The target is the antitoxin HicB from Pasteurellaceae, and the sequence used here may represent just one domain of it. The binding site combines a helical face, carrying both acidic and nonpolar side chains, with neighboring strands and loops.

Target sequence: MRYYPAVIHDHEKGGYWATFADEEKLTGVTQGEDLTELDEMLEDLLICNVKDYFDEDKYFPDPTEPKVGERLVAMSSQLEAKVLLNNERVKQGLTKKALGELAGLSAVEIGRILNPRYGSKIDAIEKVLIALGKPLKLSLG

The binder is a nanobody of 115 residues, and its starting sequence is: QVQLQESGGGLVQAGGSLRLSCAASGSTISNKILTWYRQAPGKQREWVATMDFYGDTAYASSVEGRFTLSRDNAKNTVYLQMNSLKPEDTAVYYCNLYAGRSRYWGQGTQVTVSS

Co-folded model of the target and the binder:
């Protein structure tokens, strides 16, 4: 799992609004009535950013160093694996289509794996990473 | 299919005014977060202003007091009134609509402020 820092502000009418700490690379403003809803909306906004980067064939940024008072927004291990896959694809200069061909996958199959909202099995993600020459290396924190 | 169309950009002399529009189709703008960004050549995209779920507004310090957001729910449009324009405001202005699970970007409108 990765954690992306966010800056939280009290809303004058109650509740909270937030942005990511890395405002230049992670865009959007969100809000929540309480911190639970705010976390859910921040996690959703993080996924929106991931989708934009994948659609634009761009390298998704690493987290910034957390500062005191910043709230940490979780990226799931499945989504992190997709981010690692996309970033290696971009680094190798491959389109989504070219990667699908390299991995022996249909356009639908590679599209699902590179969709940050689609639930993909770890084996499917690793199959594509093996085609890139970069199998997963897993560890516990 | 949600689409956002920015309009109202153009060439204006320093000290002048423009009103940008962001018209939405395929989704209402009420109860959603609408944000304006701008990007000058060779620079990172910069937050300009946001209208939140409640219709409350927030502005970047560089534009506060000069720019004003408003909306017309019947026309499904948000406006950015830009007064006292400076050459530093020259950029492509983009609107963004967010309501969870998806967000949408317009294609942008060029604002050029000549000295």
């Amino acid at each position: 799992m990765r954690y992306y820092p966010a800056v939280i502000h009290d809303h004058e009418k109650g509740g909270y609004w937030a942005t990511f700490a890395d405002e230049e690379k992670l865009t959007g403003v969100t809000q929540g009535e309480d911190l639970t809803e705010l976390d859910e909306m921040l996690e959703d906004l993080l996924i929106c950013n991931v989708k934009d980067y994948f659609d634009e064939d761009k390298y998704f940024p690493d987290p910034t160093e957390p500062k005191v008072g910043e709230r940490l927004v979780a990226m799931s291990s499945q989504l992190e694996a997709k981010v690692l896959l996309n970033n290696e694809r971009v680094k190798q200069g491959l389109t989504k289509k070219a990667l699908g061909e390299l991995a022996g996958l249909s356009a639908v199959e590679i599209g699902r794996i590179l969709n940050p909202r689609y639930g993909s099995k770890i084996d499917a993600i690793e199959k594509v990473l093996i085609a890139l020459g970069k199998p997963l290396k897993l560890s516990l924190g | 299919q949600v689409q956002l169309q920015e309009s109202g950009g153009g060439l204006v002399q320093a000290g002048g005014s423009l009103r940008l529009s962001c018209a939405a189709s395929g989704s209402t703008i009420s109860n959603k977060i609408l944000t304006w960004y701008r990007q000058a050549p060779g620079k990172q995209r910069e937050w300009v202003a946001t209208m939140d779920f409640y219709g409350d507004t927030a502005y970047a310090s560089s534009v506060e007091g000069r720019f004003t957001l408003s909306r017309d729910n019947a026309k499904n449009t948000v406006y950015l009134q830009m007064n006292s324009l400076k050459p530093e405001d020259t950029a492509v202005y983009y609107c963004n609509l967010y309501a969870g699970r998806s967000r949408y970007w317009g294609q942008g409108t060029q604002v050029t402020v000549s000295s």

Residues are numbered sequentially along each chain, not by an antibody convention. All structures here are computed, so read every effect on binding as a prediction rather than a measurement. Each round makes one change to the current lead, which at first is the starting design.

Round 1 changes isoleucine 33 to methionine in the binder's CDR1, where the isoleucine rests against target Thr30 and Gln31. With this change, the binder likely ranks below the current lead, which is kept. The methionine cannot be placed reliably, so the cause is uncertain, though a compact, branched side chain may suit this strand better.

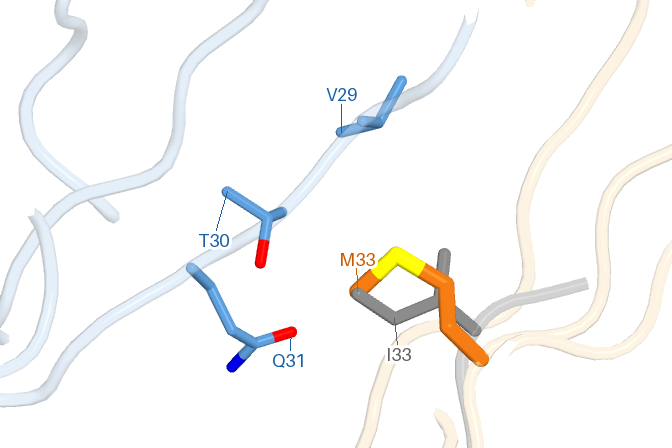
Isoleucine 33 to methionine beside Val29, Thr30 and Gln31, with the old side chain in gray, the new one in orange and target residues in blue. The close-ups each come from a single predicted structure, whose polar contacts are dashed; some don't hold up in repeat predictions, and the text doesn't count them.

Round 2 changes tyrosine 98 to aspartate in CDR3. The tyrosine lies against Met41, Leu45 and Cys48 of the target helix and hydrogen-bonds to Asp44 and the Met41 backbone. Predicted affinity falls sharply, and the change is dropped. The aspartate has no well-defined position; a small anion is probably a poor match for a nonpolar patch beside an acidic residue.

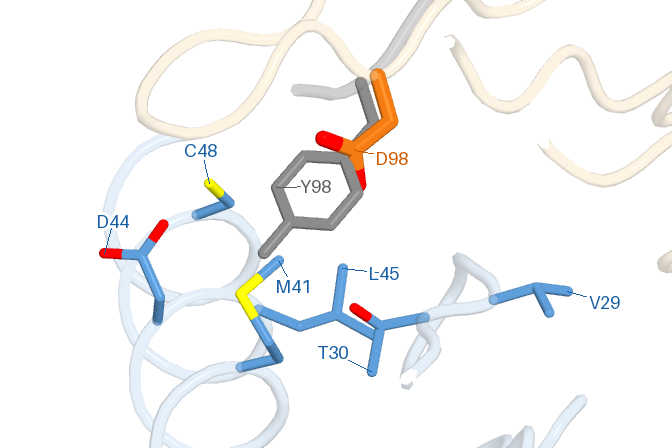
Tyrosine 98 to aspartate, with target Met41, Asp44, Leu45 and Cys48.

Round 3 changes aspartate 56 to tyrosine in CDR2, where the aspartate forms a salt bridge with target Lys13. If tyrosine is introduced, binding is predicted to improve, and this design becomes the current lead. The ring spreads across target His11, Glu12 and Lys13. That broader contact apparently outweighs losing both the salt bridge and a backbone hydrogen bond from binder Phe53 to target Gln31.

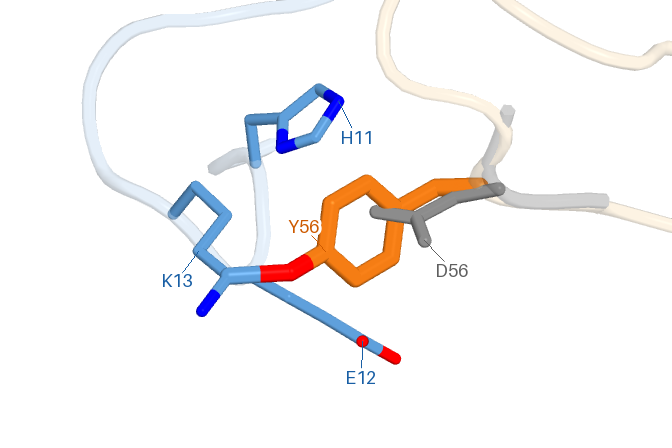
Aspartate 56 to tyrosine, with target His11, Glu12 and Lys13.

Round 4 changes arginine 101 to glycine in CDR3. The arginine's backbone hydrogen-bonds to target Asp44 and Arg117, while its charge sits close to the like charge of Arg117. On assessment, the variant is predicted to underperform the current lead and is set aside. The backbone bonds survive and the like-charge pairing disappears, so these contacts do not explain the loss. Glycine may make the loop too flexible.

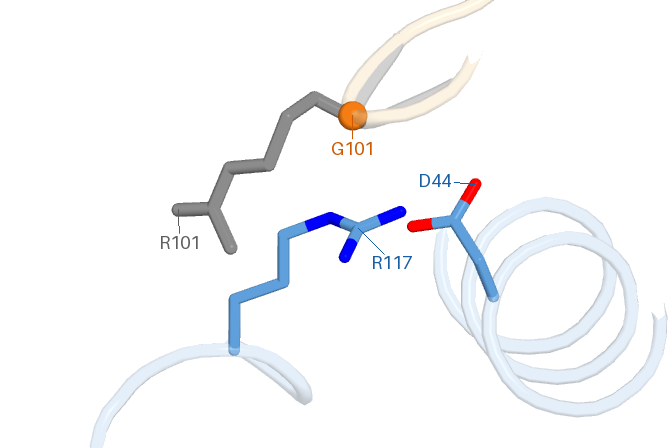
Arginine 101 to glycine, with target Asp44 and Arg117.

Round 5 changes tyrosine 56 to lysine, replacing the ring that covers target His11, Glu12 and Lys13. This is expected to weaken the complex, so Tyr56 stays. The lysine touches only His11, and contacts shift elsewhere, including loss of the hydrogen bond from binder Trp105 to target Asp52. Reduced coverage and a positive charge near Lys13 are plausible causes.

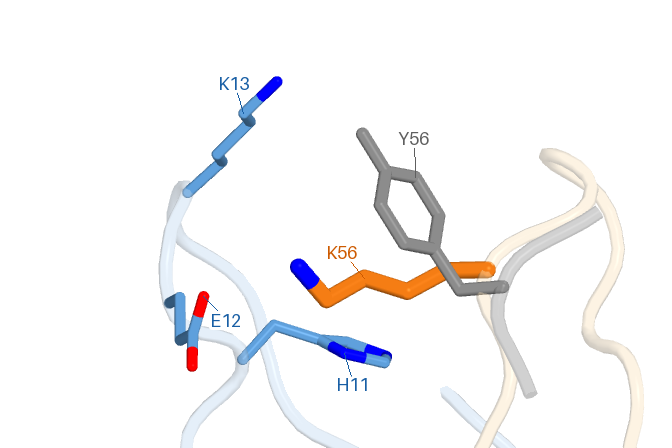
Tyrosine 56 to lysine, with target His11, Glu12 and Lys13.

Round 6 changes arginine 103 to tyrosine in CDR3. The arginine hydrogen-bonds to target Thr27 and Asn49, touches Cys48 and forms a salt bridge with Asp52. With tyrosine here, the binder likely ranks beneath the current lead, and the arginine is retained. The tyrosine hydrogen-bonds to Thr27 and Asp52 and still meets Cys48, but the missing charge pair and bond to Asn49 probably cost more than it supplies.

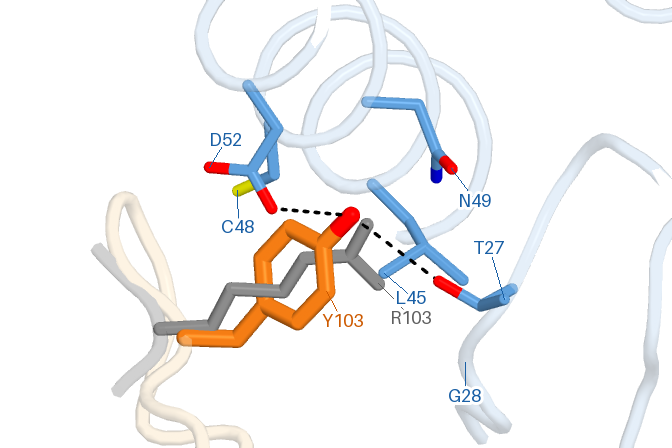
Arginine 103 to tyrosine, with target Thr27, Cys48, Asn49 and Asp52.

Round 7 changes glycine 100 to arginine, at a CDR3 position that only grazes target Met41 and Asp44. Predicted affinity rises, and the variant becomes the current lead. The arginine lies against Met41, and the Phe53 backbone bond to target Gln31 returns. Later models also show a salt bridge to target Glu40, suggesting that the long, positive side chain both fills space and complements the acidic helix.

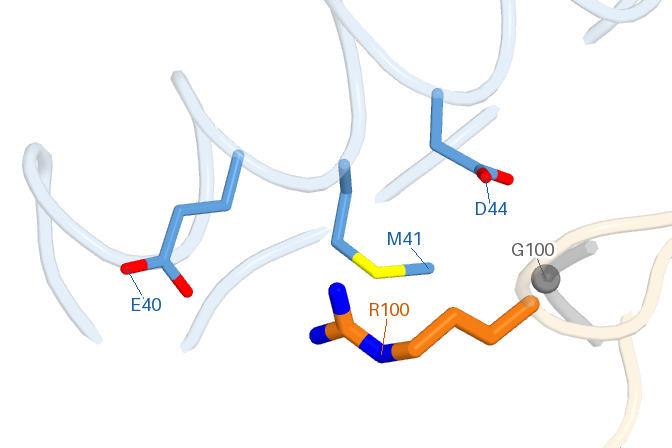
Glycine 100 to arginine, with target Glu40, Met41 and Asp44.

Round 8 changes tyrosine 56 to isoleucine, again where the binder meets target His11, Glu12 and Lys13. If isoleucine is introduced, binding is predicted to stay about the same, and the tyrosine is kept. The isoleucine reaches the same residues, which suggests that uncharged bulk matters more here than an aromatic ring.

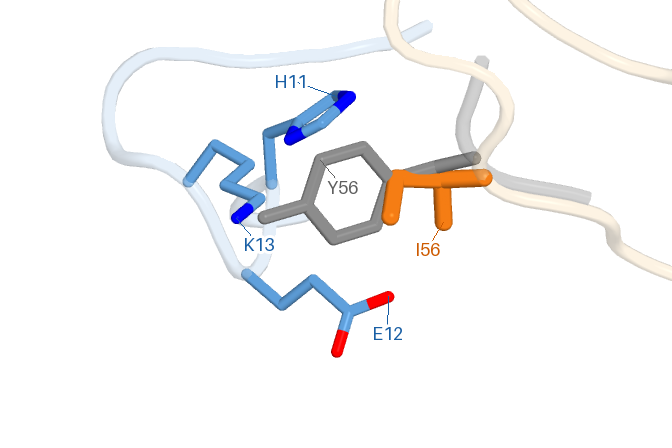
Tyrosine 56 to isoleucine, with target His11, Glu12 and Lys13.

Round 9 changes phenylalanine 53 to serine in CDR2. The phenylalanine leans on target Gln31 and hydrogen-bonds to it through the backbone. In the models, the variant performs like the current lead and does not replace it. Serine keeps the backbone bond and adds a side-chain hydrogen bond to Gln31, perhaps compensating for the lost ring.

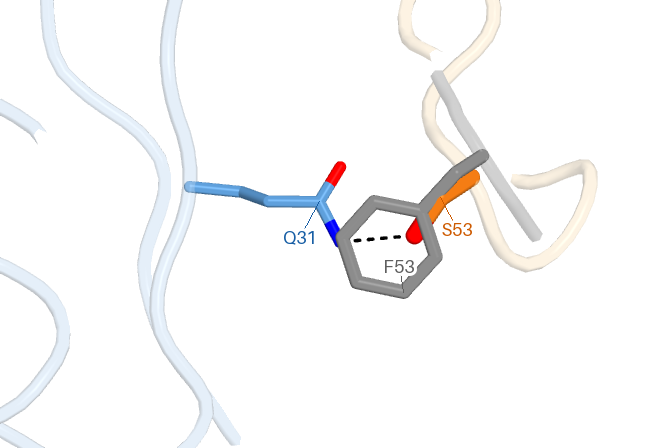
Phenylalanine 53 to serine, with target Gln31.

Round 10 changes isoleucine 33 to tryptophan, where the isoleucine now touches target Val29, Thr30 and Gln31. A weaker complex is expected, so Ile33 remains. The tryptophan reaches Met41 and hydrogen-bonds to Gln31, but it leaves Val29, and binder Phe53 no longer leans on Gln31. As with methionine, a longer side chain seems to fit the strand less well.

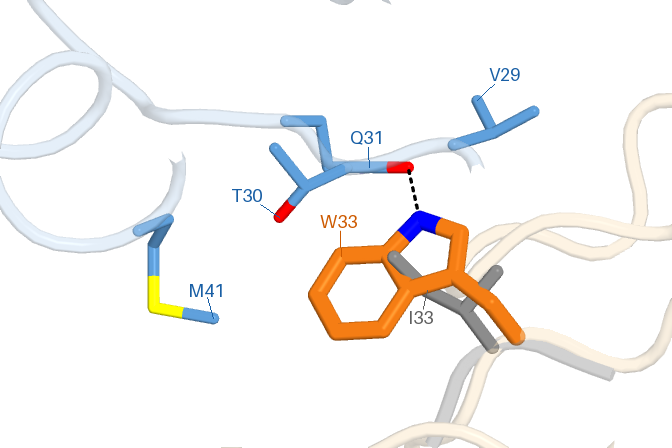
Isoleucine 33 to tryptophan, with target Val29, Thr30, Gln31 and Met41.

Round 11 changes tyrosine 98 to valine. The tyrosine here touches target Thr30, Met41, Leu45 and Cys48 and hydrogen-bonds to Asp44 and the Met41 backbone. With valine, the binder likely ranks far below the current lead, and the change is discarded. Its placement is uncertain, but nonpolar character alone appears insufficient without tyrosine's reach and hydroxyl.

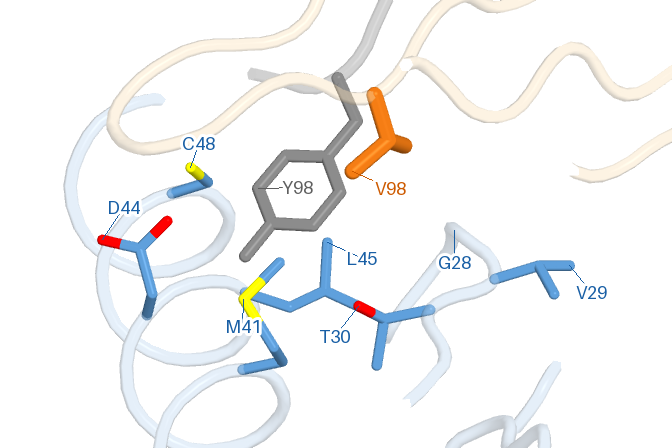
Tyrosine 98 to valine, with target Thr30, Met41, Asp44, Leu45 and Cys48.

Round 12 changes phenylalanine 53 to isoleucine, where both ring and backbone engage target Gln31. Predicted affinity goes up, making this the current lead. The isoleucine makes the same kinds of contact with Gln31, so the contacts leave the gain unexplained.

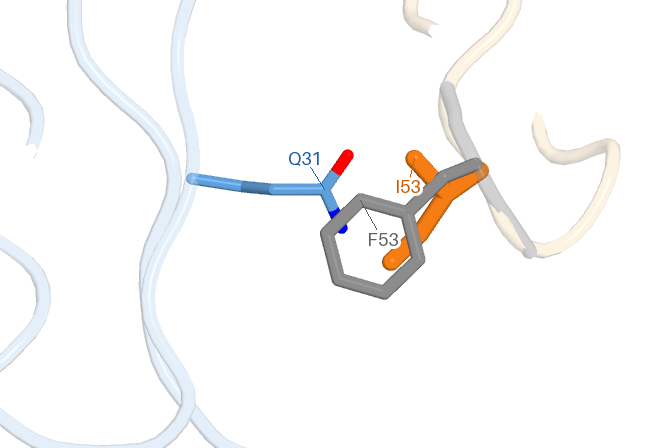
Phenylalanine 53 to isoleucine, with target Gln31.

Round 13 changes arginine 103 to glutamine. The arginine bonds to target Thr27, Asn49 and Asp52 and lies along Leu45 and Cys48. If glutamine is introduced, binding is predicted to weaken, so the lead is unchanged. Glutamine hydrogen-bonds to Thr27, Asp52 and the Gly28 backbone, but offers no salt bridge. Elsewhere some contacts form and others break, including that between binder Arg100 and target Glu40. Neutral hydrogen bonds again seem unable to replace the charge.

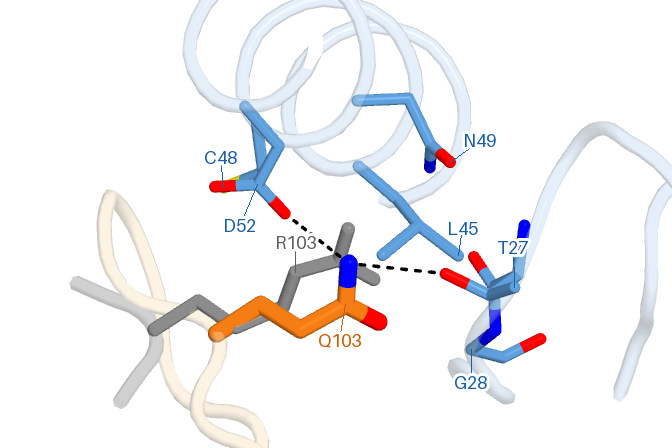
Arginine 103 to glutamine, with target Thr27, Gly28, Asn49 and Asp52.

Round 14 changes alanine 58 to tyrosine, at a CDR2 position with no consistent target contact. When assessed, the variant is predicted to match the current lead, and the alanine stays. The tyrosine hydrogen-bonds to target His11 and rests on Trp17, a reminder that added contacts need not bring a predicted gain.

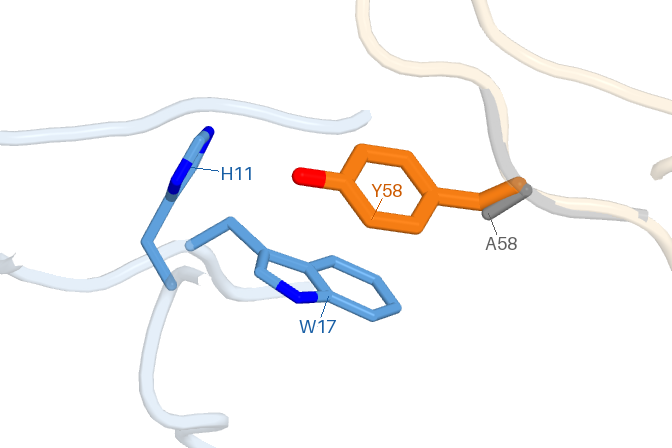
Alanine 58 to tyrosine, with target His11 and Trp17.

Round 15 changes tyrosine 98 to tryptophan, replacing the side chain that joins ring contact with hydrogen bonding on the target helix. This is expected to weaken the complex greatly, and it is not adopted. The tryptophan touches target Thr30, Met41, Asp44 and Leu45, but loses Cys48 and the hydrogen bonds, while neighboring CDR3 contacts rearrange. Tyrosine's particular shape and hydroxyl probably matter more than bulk.

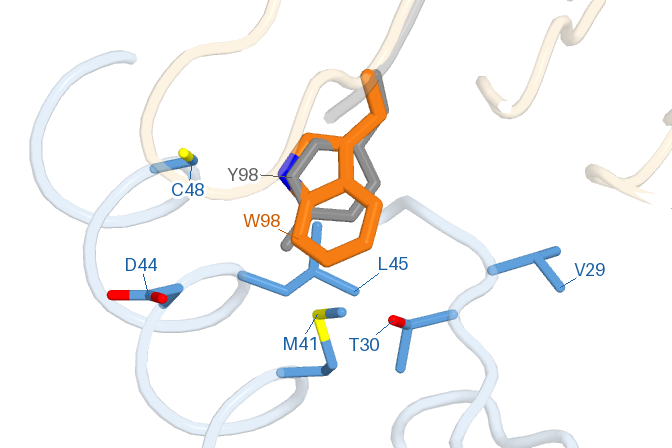
Tyrosine 98 to tryptophan, with target Thr30, Met41, Asp44, Leu45 and Cys48.

Round 16 changes arginine 103 to glutamate, reversing the charge that pairs with target Asp52. With glutamate, the binder likely ranks far behind the current lead, and Arg103 stays. The glutamate touches Cys48 but loses the hydrogen bonds and sits near the negative Asp52. Repulsion plausibly explains why it fares worse than the neutral replacements.

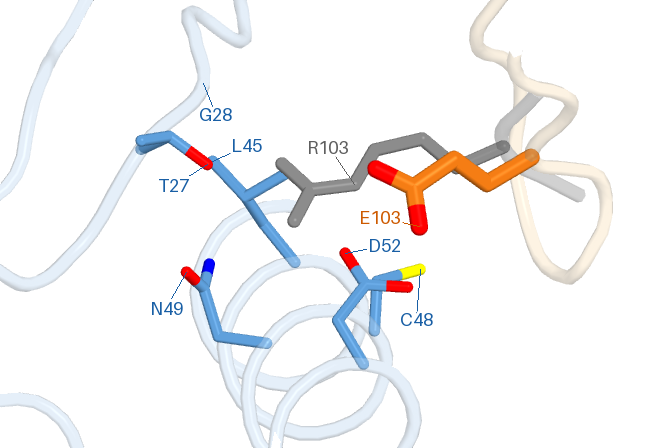
Arginine 103 to glutamate, with target Thr27, Cys48, Asn49 and Asp52.

Round 17 changes tyrosine 54 to tryptophan in CDR2, where the tyrosine touches target Lys13 and hydrogen-bonds to Glu33. Predicted affinity holds about level, and the tyrosine is retained. The tryptophan lies against His11, Lys13 and Glu33, its wider surface perhaps offsetting the lost hydrogen bond.

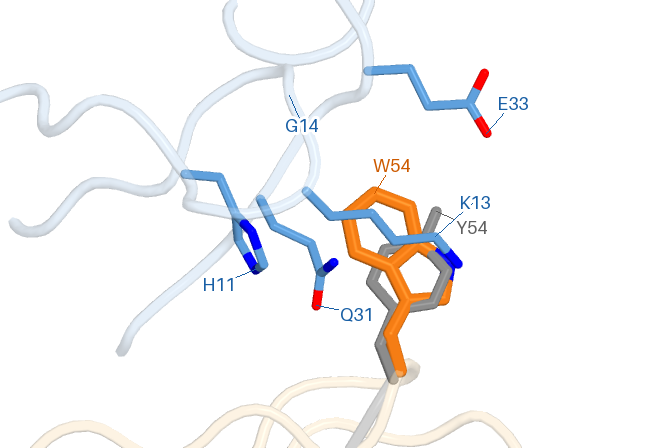
Tyrosine 54 to tryptophan, with target His11, Lys13 and Glu33.

Round 18 changes tyrosine 98 to serine, at the binder's contact with target Met41, Asp44, Leu45 and Cys48. If serine is introduced, binding is predicted to weaken severely, so the lead stands. The serine only brushes target Val29, and binder Arg100, Arg103 and Trp105 also lose contacts. A hydroxyl seems of little use without the ring that carries it to the helix.

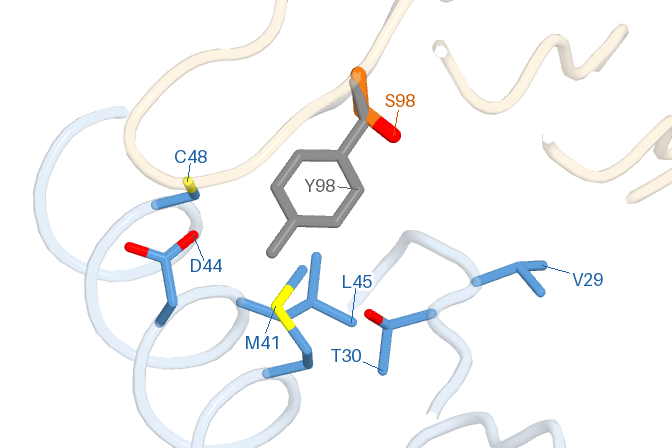
Tyrosine 98 to serine, with target Val29, Met41, Asp44, Leu45 and Cys48.

The best design overall is the lead from round 12, carrying aspartate 56 to tyrosine, glycine 100 to arginine and phenylalanine 53 to isoleucine. Its predicted binding is far better than that of the starting design, and its interface is modeled with confidence.

Final sequence: QVQLQESGGGLVQAGGSLRLSCAASGSTISNKILTWYRQAPGKQREWVATMDIYGYTAYASSVEGRFTLSRDNAKNTVYLQMNSLKPEDTAVYYCNLYARRSRYWGQGTQVTVSS

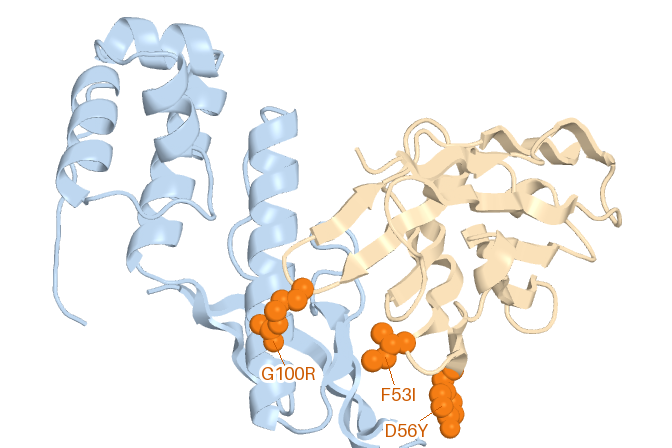
The final complex, with the target in pale blue, the binder in pale orange and the side chains that differ from the start as orange spheres.

Against this target, the predictions favor a CDR3 that matches the helix in both shape and charge. Binder position 98 calls for tyrosine, with its ring on the nonpolar patch and its hydroxyl near Asp44; every replacement tried does far worse. Arginine suits position 103, facing target Asp52, and position 100, beside Glu40 and Met41. Along the target strand, isoleucine is favored at binder positions 33 and 53. Position 56 prefers uncharged bulk, either tyrosine or isoleucine, over the target's His11 to Lys13 stretch, while 54 and 58 tolerate the larger aromatics tried. Framework Tyr37 and Trp105 also meet the target at Thr27 but remain untested. The models advise against longer side chains at 33, charge at 56, glycine at 101 and, especially, an acid at 103 or the loss of Tyr98.